Editing a nanobody against a bacterial DUF1971 protein

The target, a bacterial DUF1971 domain-containing protein: MNSLPDHVQQYSTSPVFTEETVPKGLLKNHNTKSGVWGLICVSEGELEYTIEDKEVHILNPNKKGVVEPEIKHHIKPLGSVSFYIKFFK

The starting binder, a 116-residue nanobody: QVQLQESGGGLVQAGGSLRLSCAASGNITDDIVLGWYRQAPGKEREFVAGIYLTATKNADSVKGRFTISRDNAKNTVYLQMNSLKPEDTAVYYCAAFDPSEFHLYWGQGTQVTVSS

Here is the predicted structure of the unmutated complex.
């Protein structure tokens, strides 16, 4: 996965999610909007981050997930987890 | 488009209780995540509590003192705040995250002031 570009700025953040509070729409393949980057931040536990047909990453407190604009992706909790997403544009 | 309107803020003495309400309207789906955030002067806005369906999550700083709940019939989210401390003083914001739009909606905020 690519790194965040230096020129994007955080404009929002998600709620904190757990394996029980993550909405179903994030567990299915979906796209981000044009021009919007996501940064998946895990506070506790592990989260599987899949970029459709390309990459699978295991995220944890030491490894963030970068979501490029318009890519198909989904996430899957690997047991108990706490995480949130920062949004940049 | 989701619109959020908070109420219930005010001045309360330390040890007291307040109940915040947030009326949600517009295009509310079953997959929406609702929550409360707060921002004290000079600090970043921080997560307080979230609810998805019946599942909830509280920030560690308010665990055991604050309870988030939802009344689906009224499309209203509540934050019951007990054992309030001066450090709970902040503007409290209702938030709605729509995963289908990858978008977070905010209310205007309601001031909570806890005096010693």
């Amino acid at each position: 996965m690519n790194s965040l570009p230096d020129h994007v700025q955080q404009y929002s953040t998600s709620p904190v999610f757990t394996e029980e509070t993550v909405p179903k729409g994030l567990l299915k393949n979906h796209n981000t909007k044009s021009g919007v980057w996501g940064l998946i931040c895990v506070s506790e536990g592990e989260l599987e981050y899949t970029i459709e047909d390309k990459e699978v990453h295991i995220l944890n407190p030491n490894k963030k997930g970068v979501v490029e604009p318009e890519i198909k992706h989904h996430i899957k909790p690997l047991g108990s987890v706490s995480f949130y997403i920062k949004f940049f544009k | 488009q989701v619109q959020l309107q908070e109420s219930g803020g005010g001045l309360v003495q330390a040890g007291g209780s307040l109940r915040l309400s947030c009326a949600a309207s517009g295009n509310i789906t079953d997959d929406i995540v609702l929550g409360w955030y707060r921002q004290a002067p000079g600090k970043e806005r921080e997560f307080v509590a979230g609810i998805y369906l019946t599942a909830t999550k509280n920030a560690d700083s308010v665990k055991g003192r604050f309870t988030i709940s939802r009344d689906n019939a009224k499309n209203t989210v509540y934050l019951q705040m007990n054992s309030l401390k001066p450090e709970d003083t902040a503007v409290y914001y209702c938030a709605a995250f729509d995963p289908s739009e990858f978008h977070l909606y905010w209310g205007q905020g309601t001031q909570v002031t806890v005096s010693s």

The site centered on the target's stretch from Ser12 to Leu26, which ran from a strand through a loop into a helix, with His30 to Lys33, Ser82 and Phe87 nearby. There the target offered nonpolar side chains, including Pro15, Phe17, Pro23 and Phe87, among backbone groups available for hydrogen bonding. The nanobody met it with all three binding loops (CDR1, CDR2 and CDR3) and part of its framework. Numbering here is sequential along each chain and follows no antibody scheme.

All structures were computer models, and the effects on binding were predicted from them, not measured. Each round edited the best design so far, called the baseline.

Round 1. The K57G variant was predicted to leave the binder less able to bind the target. Lys57, in CDR2, had rested against target Val16 and Thr18, whereas glycine made no lasting contact. Losing lysine's long hydrocarbon stem probably cost more than was recovered elsewhere, even with a new salt bridge between binder Glu101 and target Lys33.

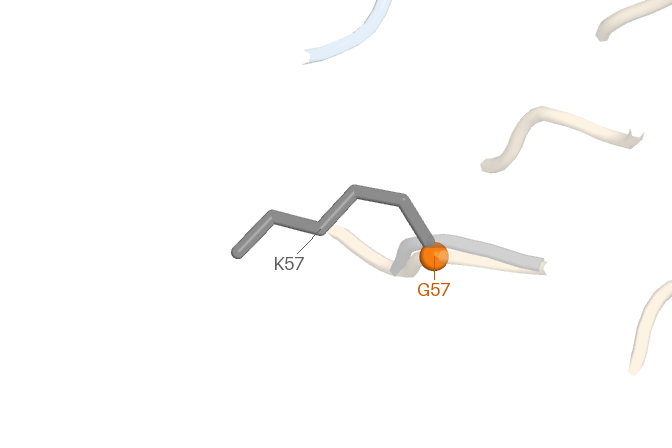
K57G with the old binder laid onto the new pose, the old side chain gray and the new one orange; target residues, blue in close-ups, are too distant to appear here. Each close-up shows one of several predicted models, with close polar atoms joined by dashes; the text follows the consensus of the predictions, so the two can differ.

Round 2. After I32N, the binder's computed affinity was about level with the baseline's, and the edit was not kept. Neither isoleucine nor asparagine at this CDR1 position touched the target consistently, which may be why a swap from nonpolar to polar mattered so little.

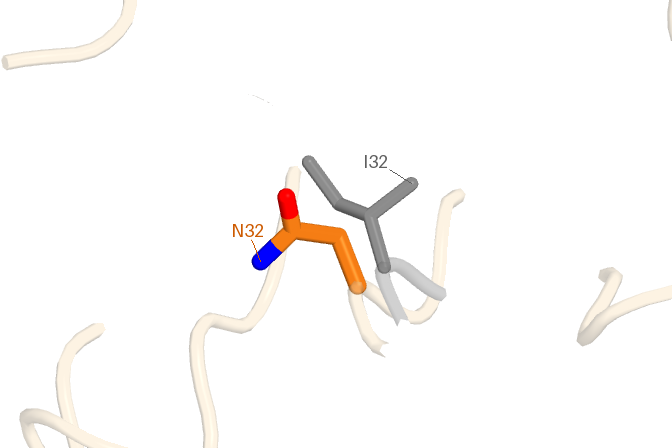
I32N, with no target residue near enough to draw.

Round 3. The binder bearing D31W was expected to stick to the target far worse than the baseline. Asp31, in CDR1, had sat against target Pro23 and Lys24 and hydrogen-bonded to the backbone of Lys24 and Gly25. A small carboxylate suits the exposed backbone at the start of a helix, and bulky tryptophan cannot accept the same bonds. That explanation remained an inference, since the variant could not be placed reliably on the target.

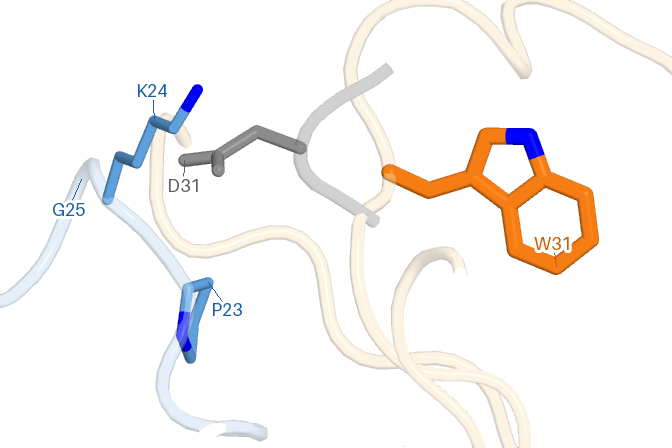
D31W laid onto the earlier design's pose, beside target Pro23, Lys24 and Gly25.

Round 4. The D31A variant was modelled as far less able to bind, and it too lacked a dependable pose. Alanine is small enough that crowding was an unlikely cause. What it shared with tryptophan was the missing carboxylate, which pointed to the hydrogen bonds to the target's backbone as the important loss.

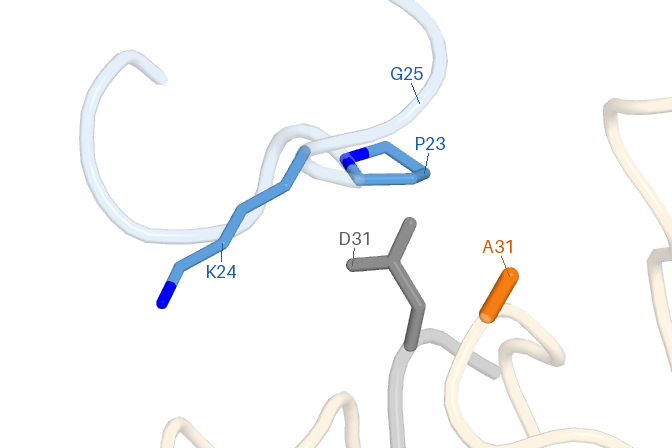
D31A beside target Pro23, Lys24 and Gly25.

Round 5. After A55R, the binder showed a predicted loss in affinity relative to the baseline. Ala55, in CDR2, had lain against target Glu20, so a positive charge might have seemed a natural partner. Yet arginine only grazed target Glu20 and Thr21 and formed no salt bridge. The flexible side chain apparently gave up a settled contact without securing another.

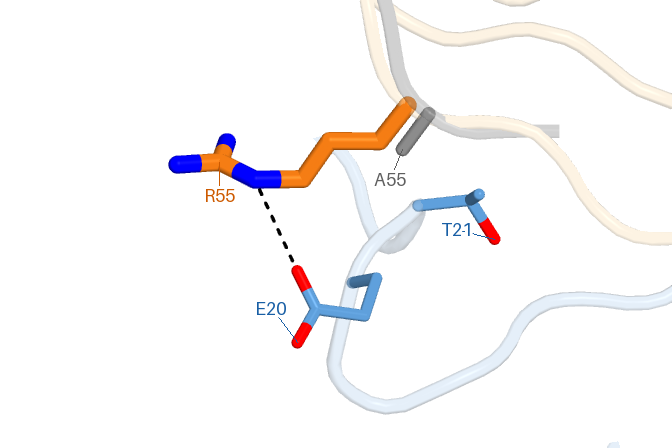
A55R near target Glu20 and Thr21.

Round 6. The binder bearing F102D was predicted to stick far better and became the new baseline. Phe102, in CDR3, had nestled among target Leu26, Thr32, Ile85 and Phe87. Aspartate lay against target Thr32, Val36 and Phe87, hydrogen-bonded to the backbone of Lys33, and used its own backbone to bond with Tyr11. The backbone of binder Leu104 also gained a hydrogen bond to target Ser12. These polar links seemed to outweigh the lost aromatic packing and some contacts shed elsewhere.

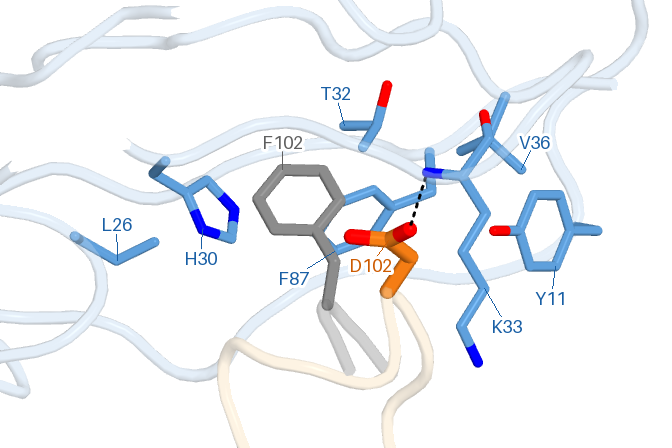
F102D among target residues including Tyr11, Leu26, Thr32, Lys33 and Phe87.

Round 7. The D102I variant was computed to bind less well than the baseline. Isoleucine kept only the contact with target Phe87. The hydrogen bonds to target Tyr11 and Lys33 disappeared, as did the one between binder Leu104 and target Ser12, suggesting that nonpolar contact could not replace the bonding that aspartate supported.

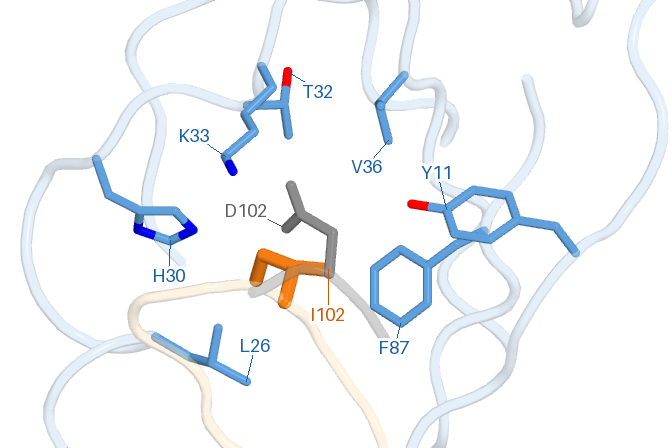
D102I with target Tyr11, Thr32, Lys33, Val36 and Phe87 among its neighbors.

Round 8. After T56V, predicted affinity was roughly unchanged, so threonine stayed. Both residues at this CDR2 position merely brushed target Thr21. Valine has nearly the same shape but no hydroxyl, so that group evidently contributed little.

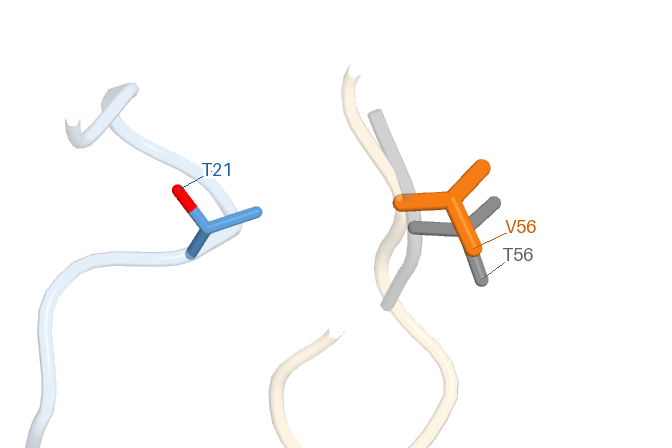
T56V next to target Thr21.

Round 9. The binder bearing F97I was expected to hold the target far more weakly than the baseline. Phe97, in CDR3, had fitted against target Ser14, Pro15, Phe17 and Phe87, in the nonpolar heart of the site. With isoleucine, no trustworthy pose emerged. Being hydrophobic was apparently not enough, and the reach and flat face of the ring probably mattered.

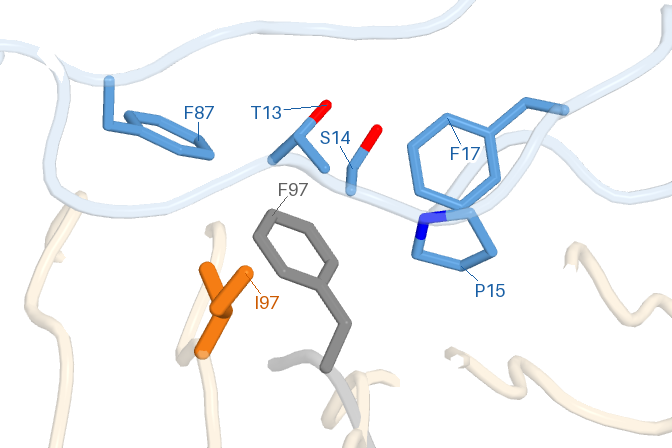
F97I facing target Thr13, Ser14, Pro15, Phe17 and Phe87.

Round 10. The T29N+D102G+L104M variant was predicted to be a weaker binder than the baseline. Position 29, in CDR1, had no stable contact before or after. Gly102 exchanged aspartate's contacts for a backbone hydrogen bond to target Ser12. Further along CDR3, Met104 still touched target Pro15 but lacked leucine's contact with Thr13 and its bond to Ser12. Losing aspartate was a plausible cause, though the edits could not be separated.

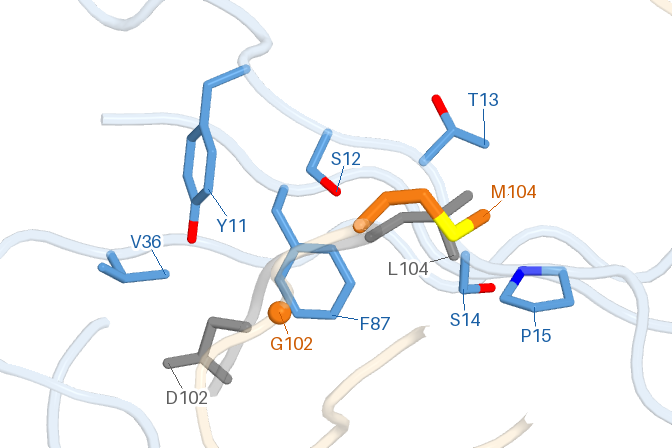
D102G+L104M near target Tyr11 through Pro15, Val36 and Phe87.

Round 11. After A55Y, the binder showed a computed gain in affinity, and the edit was carried forward. Tyrosine lay against target Glu20 as alanine had, perhaps offering a broader surface than alanine and a firmer one than arginine. The benefit may also have been indirect: binder Phe97 regained contact with target Pro23 and binder His103 reached target Ser12, although binder Lys57 left target Thr18.

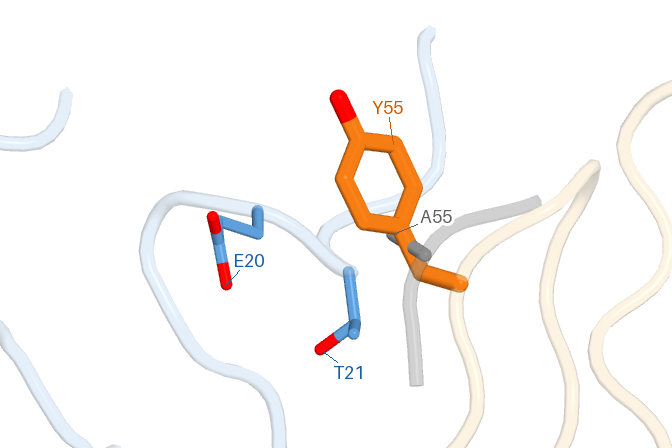
A55Y beside target Glu20 and Thr21.

Round 12. The binder bearing D31Y was predicted to stick far worse than the baseline. As with tryptophan and alanine, its placement was uncertain. Tyrosine can form hydrogen bonds, but its hydroxyl sits at the end of a large ring, probably too far out to meet the backbone of target Lys24 and Gly25 as aspartate had.

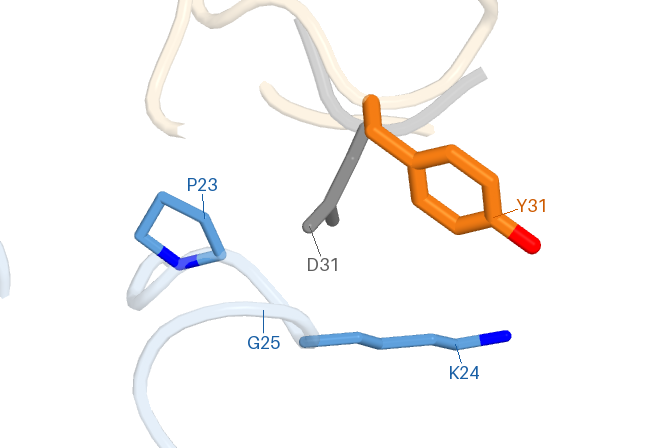
D31Y near target Pro23, Lys24 and Gly25.

Round 13. The Y55A+D102G+H103Q variant was modelled as far less able to bind. Ala55 touched target Glu20 and Thr21, while Gly102 again traded aspartate's contacts for a backbone bond to target Ser12. In CDR3, Gln103 only skimmed target Tyr11 and Ser12, where histidine had made steady contact. Removing both earlier gains probably hurt, but no single edit could be assigned the loss.

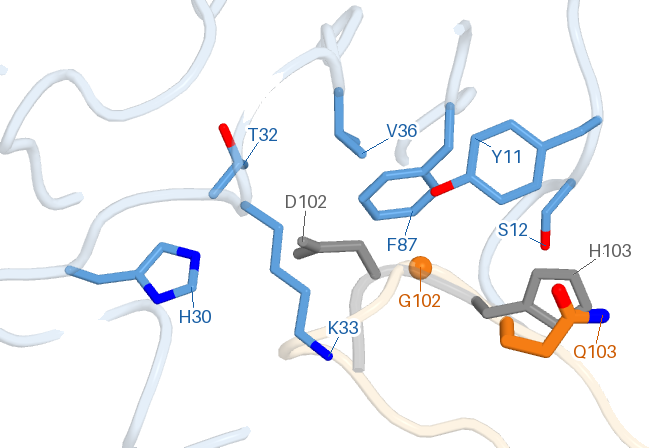
D102G+H103Q among target residues including Tyr11, Ser12, Lys33 and Phe87.

Round 14. After L104F, predicted affinity fell below the baseline's. Leucine had touched target Thr13 and Pro15 and bonded through its backbone to Ser12. Phenylalanine lost that bond and leaned on target Ser12, Ser14 and Phe87 instead. The binder's pose shifted, and its Tyr55 parted from target Glu20, suggesting that the rigid ring could not fit without disturbing distant contacts.

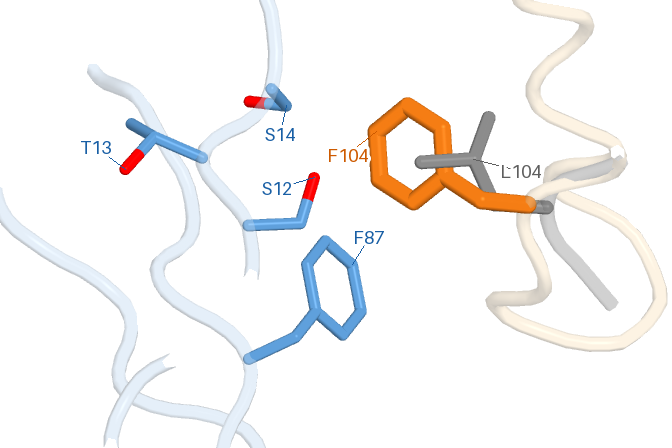
L104F, with the old binder laid onto the new pose, near target Ser12, Thr13, Ser14 and Phe87.

Round 15. The binder bearing V33S+Y55R+F97R was expected to stick far worse than the baseline. Val33, in CDR1, had shared target Pro15, Phe17 and Pro23 with binder Phe97, while Tyr55 had rested on target Glu20. Bringing a hydroxyl and a charge to the nonpolar patch was probably costly. With simultaneous edits and no reliable pose, the share owed to each stayed unknown.

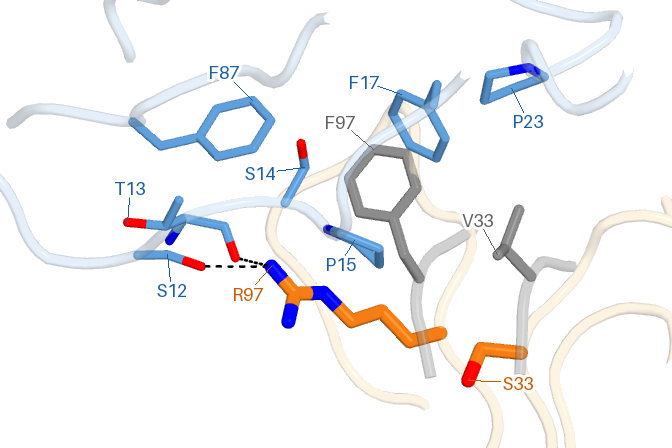
V33S+F97R facing target residues including Pro15, Phe17, Pro23 and Phe87.

Round 16. The I32F+Y52K+L104M variant was predicted to be better able to bind, and all three edits entered the baseline. Binder Phe32, like isoleucine, made no lasting contact. In CDR2, Lys52 kept tyrosine's contacts with target Thr21, Val22 and Pro23 but lost its hydrogen bond to the Lys24 backbone. Met104 lay on target Ser14 and Pro15, giving up leucine's links to Ser12 and Thr13. Elsewhere, the binder's framework Phe47 gained contact with target Pro15 and Val16, and binder Lys57 with Val16, while binder Pro99 and Ser100 lost contacts. This mixed exchange did not clearly explain the gain or single out an edit.

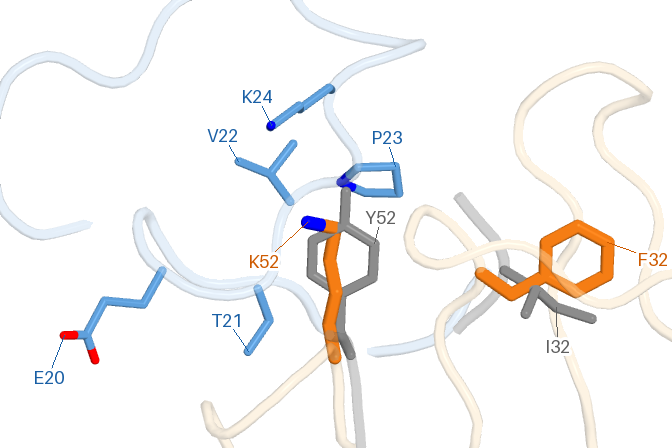
I32F+Y52K with target Glu20 through Lys24.

Round 17. After M104A, the binder showed a large computed loss in affinity. Methionine had covered target Ser14 and Pro15, whereas alanine made only glancing contact with Ser12 and Thr13. Together with the phenylalanine result, this suggested that the position needed a side chain long enough to reach target Pro15 and pliable enough to fit.

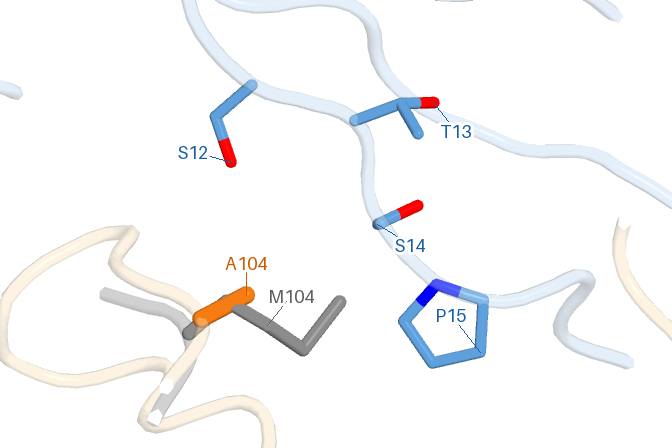
M104A alongside target Ser12, Thr13, Ser14 and Pro15.

Round 18. The binder bearing D102F was predicted to stick far worse than the baseline. By now Asp102 was hydrogen-bonding to target His30 and touching Phe87. The restored phenylalanine contacted target Leu26, His30, Thr32 and Phe87 but could not make that bond. Although aspartate's partners had changed since round 6, polar bonding again seemed more valuable here than broader packing.

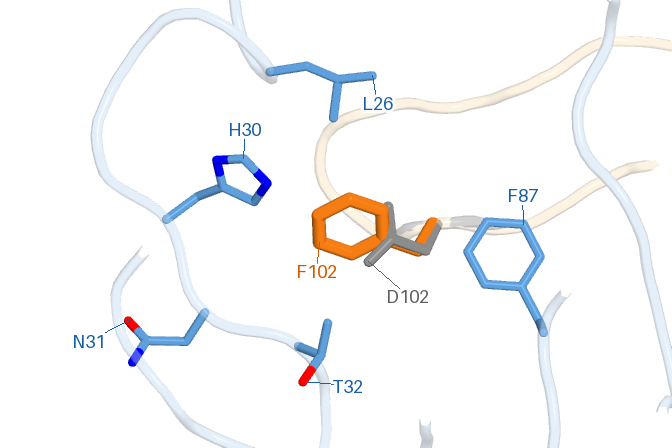
D102F among target Leu26, His30, Asn31, Thr32 and Phe87.

Round 19. The T56R variant was expected to bind about as well as the baseline and was not adopted. Arginine, like threonine and valine, scarcely reached target Thr21. The position appeared peripheral enough to accept added size and charge with little effect.

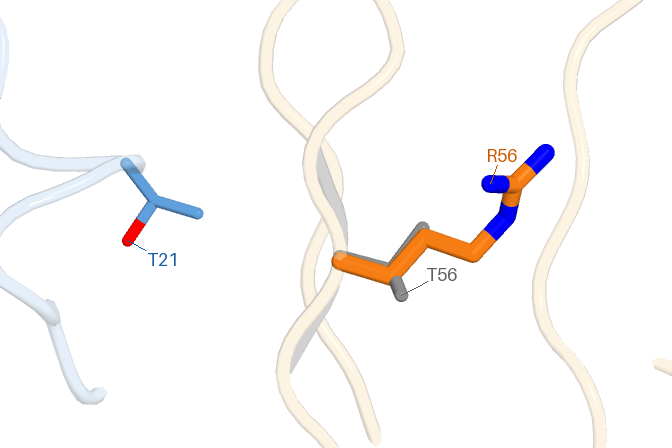
T56R beside target Thr21.

The best design overall came from round 16. It carried I32F+Y52K+A55Y+F102D+L104M, had a confidently modelled interface, and was predicted to bind far better than the starting nanobody.

Its sequence: QVQLQESGGGLVQAGGSLRLSCAASGNITDDFVLGWYRQAPGKEREFVAGIKLTYTKNADSVKGRFTISRDNAKNTVYLQMNSLKPEDTAVYYCAAFDPSEDHMYWGQGTQVTVSS

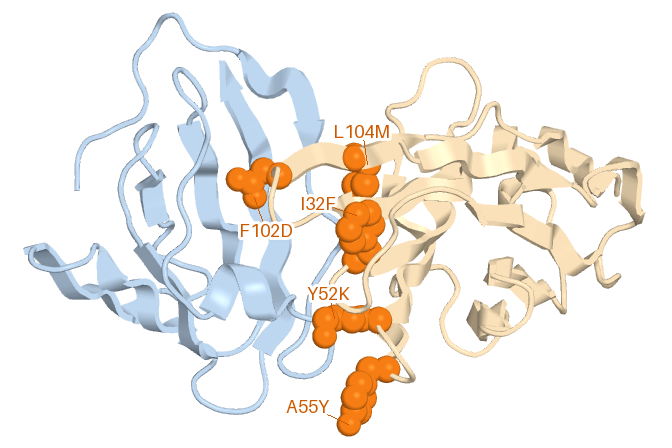
The whole final complex, with the target pale blue, the binder pale orange and the side chains that differ from the start as orange spheres.

The predictions favored a nonpolar center flanked by short polar anchors. In the center, binder Phe97 and Val33 covered target Pro15, Phe17 and Pro23, and position 97 appeared to need its aromatic ring. Binder position 104 did best with a sizeable nonaromatic hydrophobe, methionine or leucine, against target Pro15, which binder Phe47 also touched. The anchors were aspartates: binder Asp31 at the backbone of target Lys24 and Gly25, and binder Asp102 at the target's loop from His30 to Lys33.

In the binder's CDR2, the predictions preferred tyrosine at 55, against target Glu20, and lysine over glycine at 57, along target Val16 and Thr18. Either tyrosine or lysine at binder position 52 could lie along target Thr21 to Pro23, and binder positions 32 and 56 tolerated the changes tried. The predictions argued against replacing either aspartate, removing the ring at 97, putting alanine or phenylalanine at 104, or placing arginine at 55 simply because an acidic target residue lay nearby.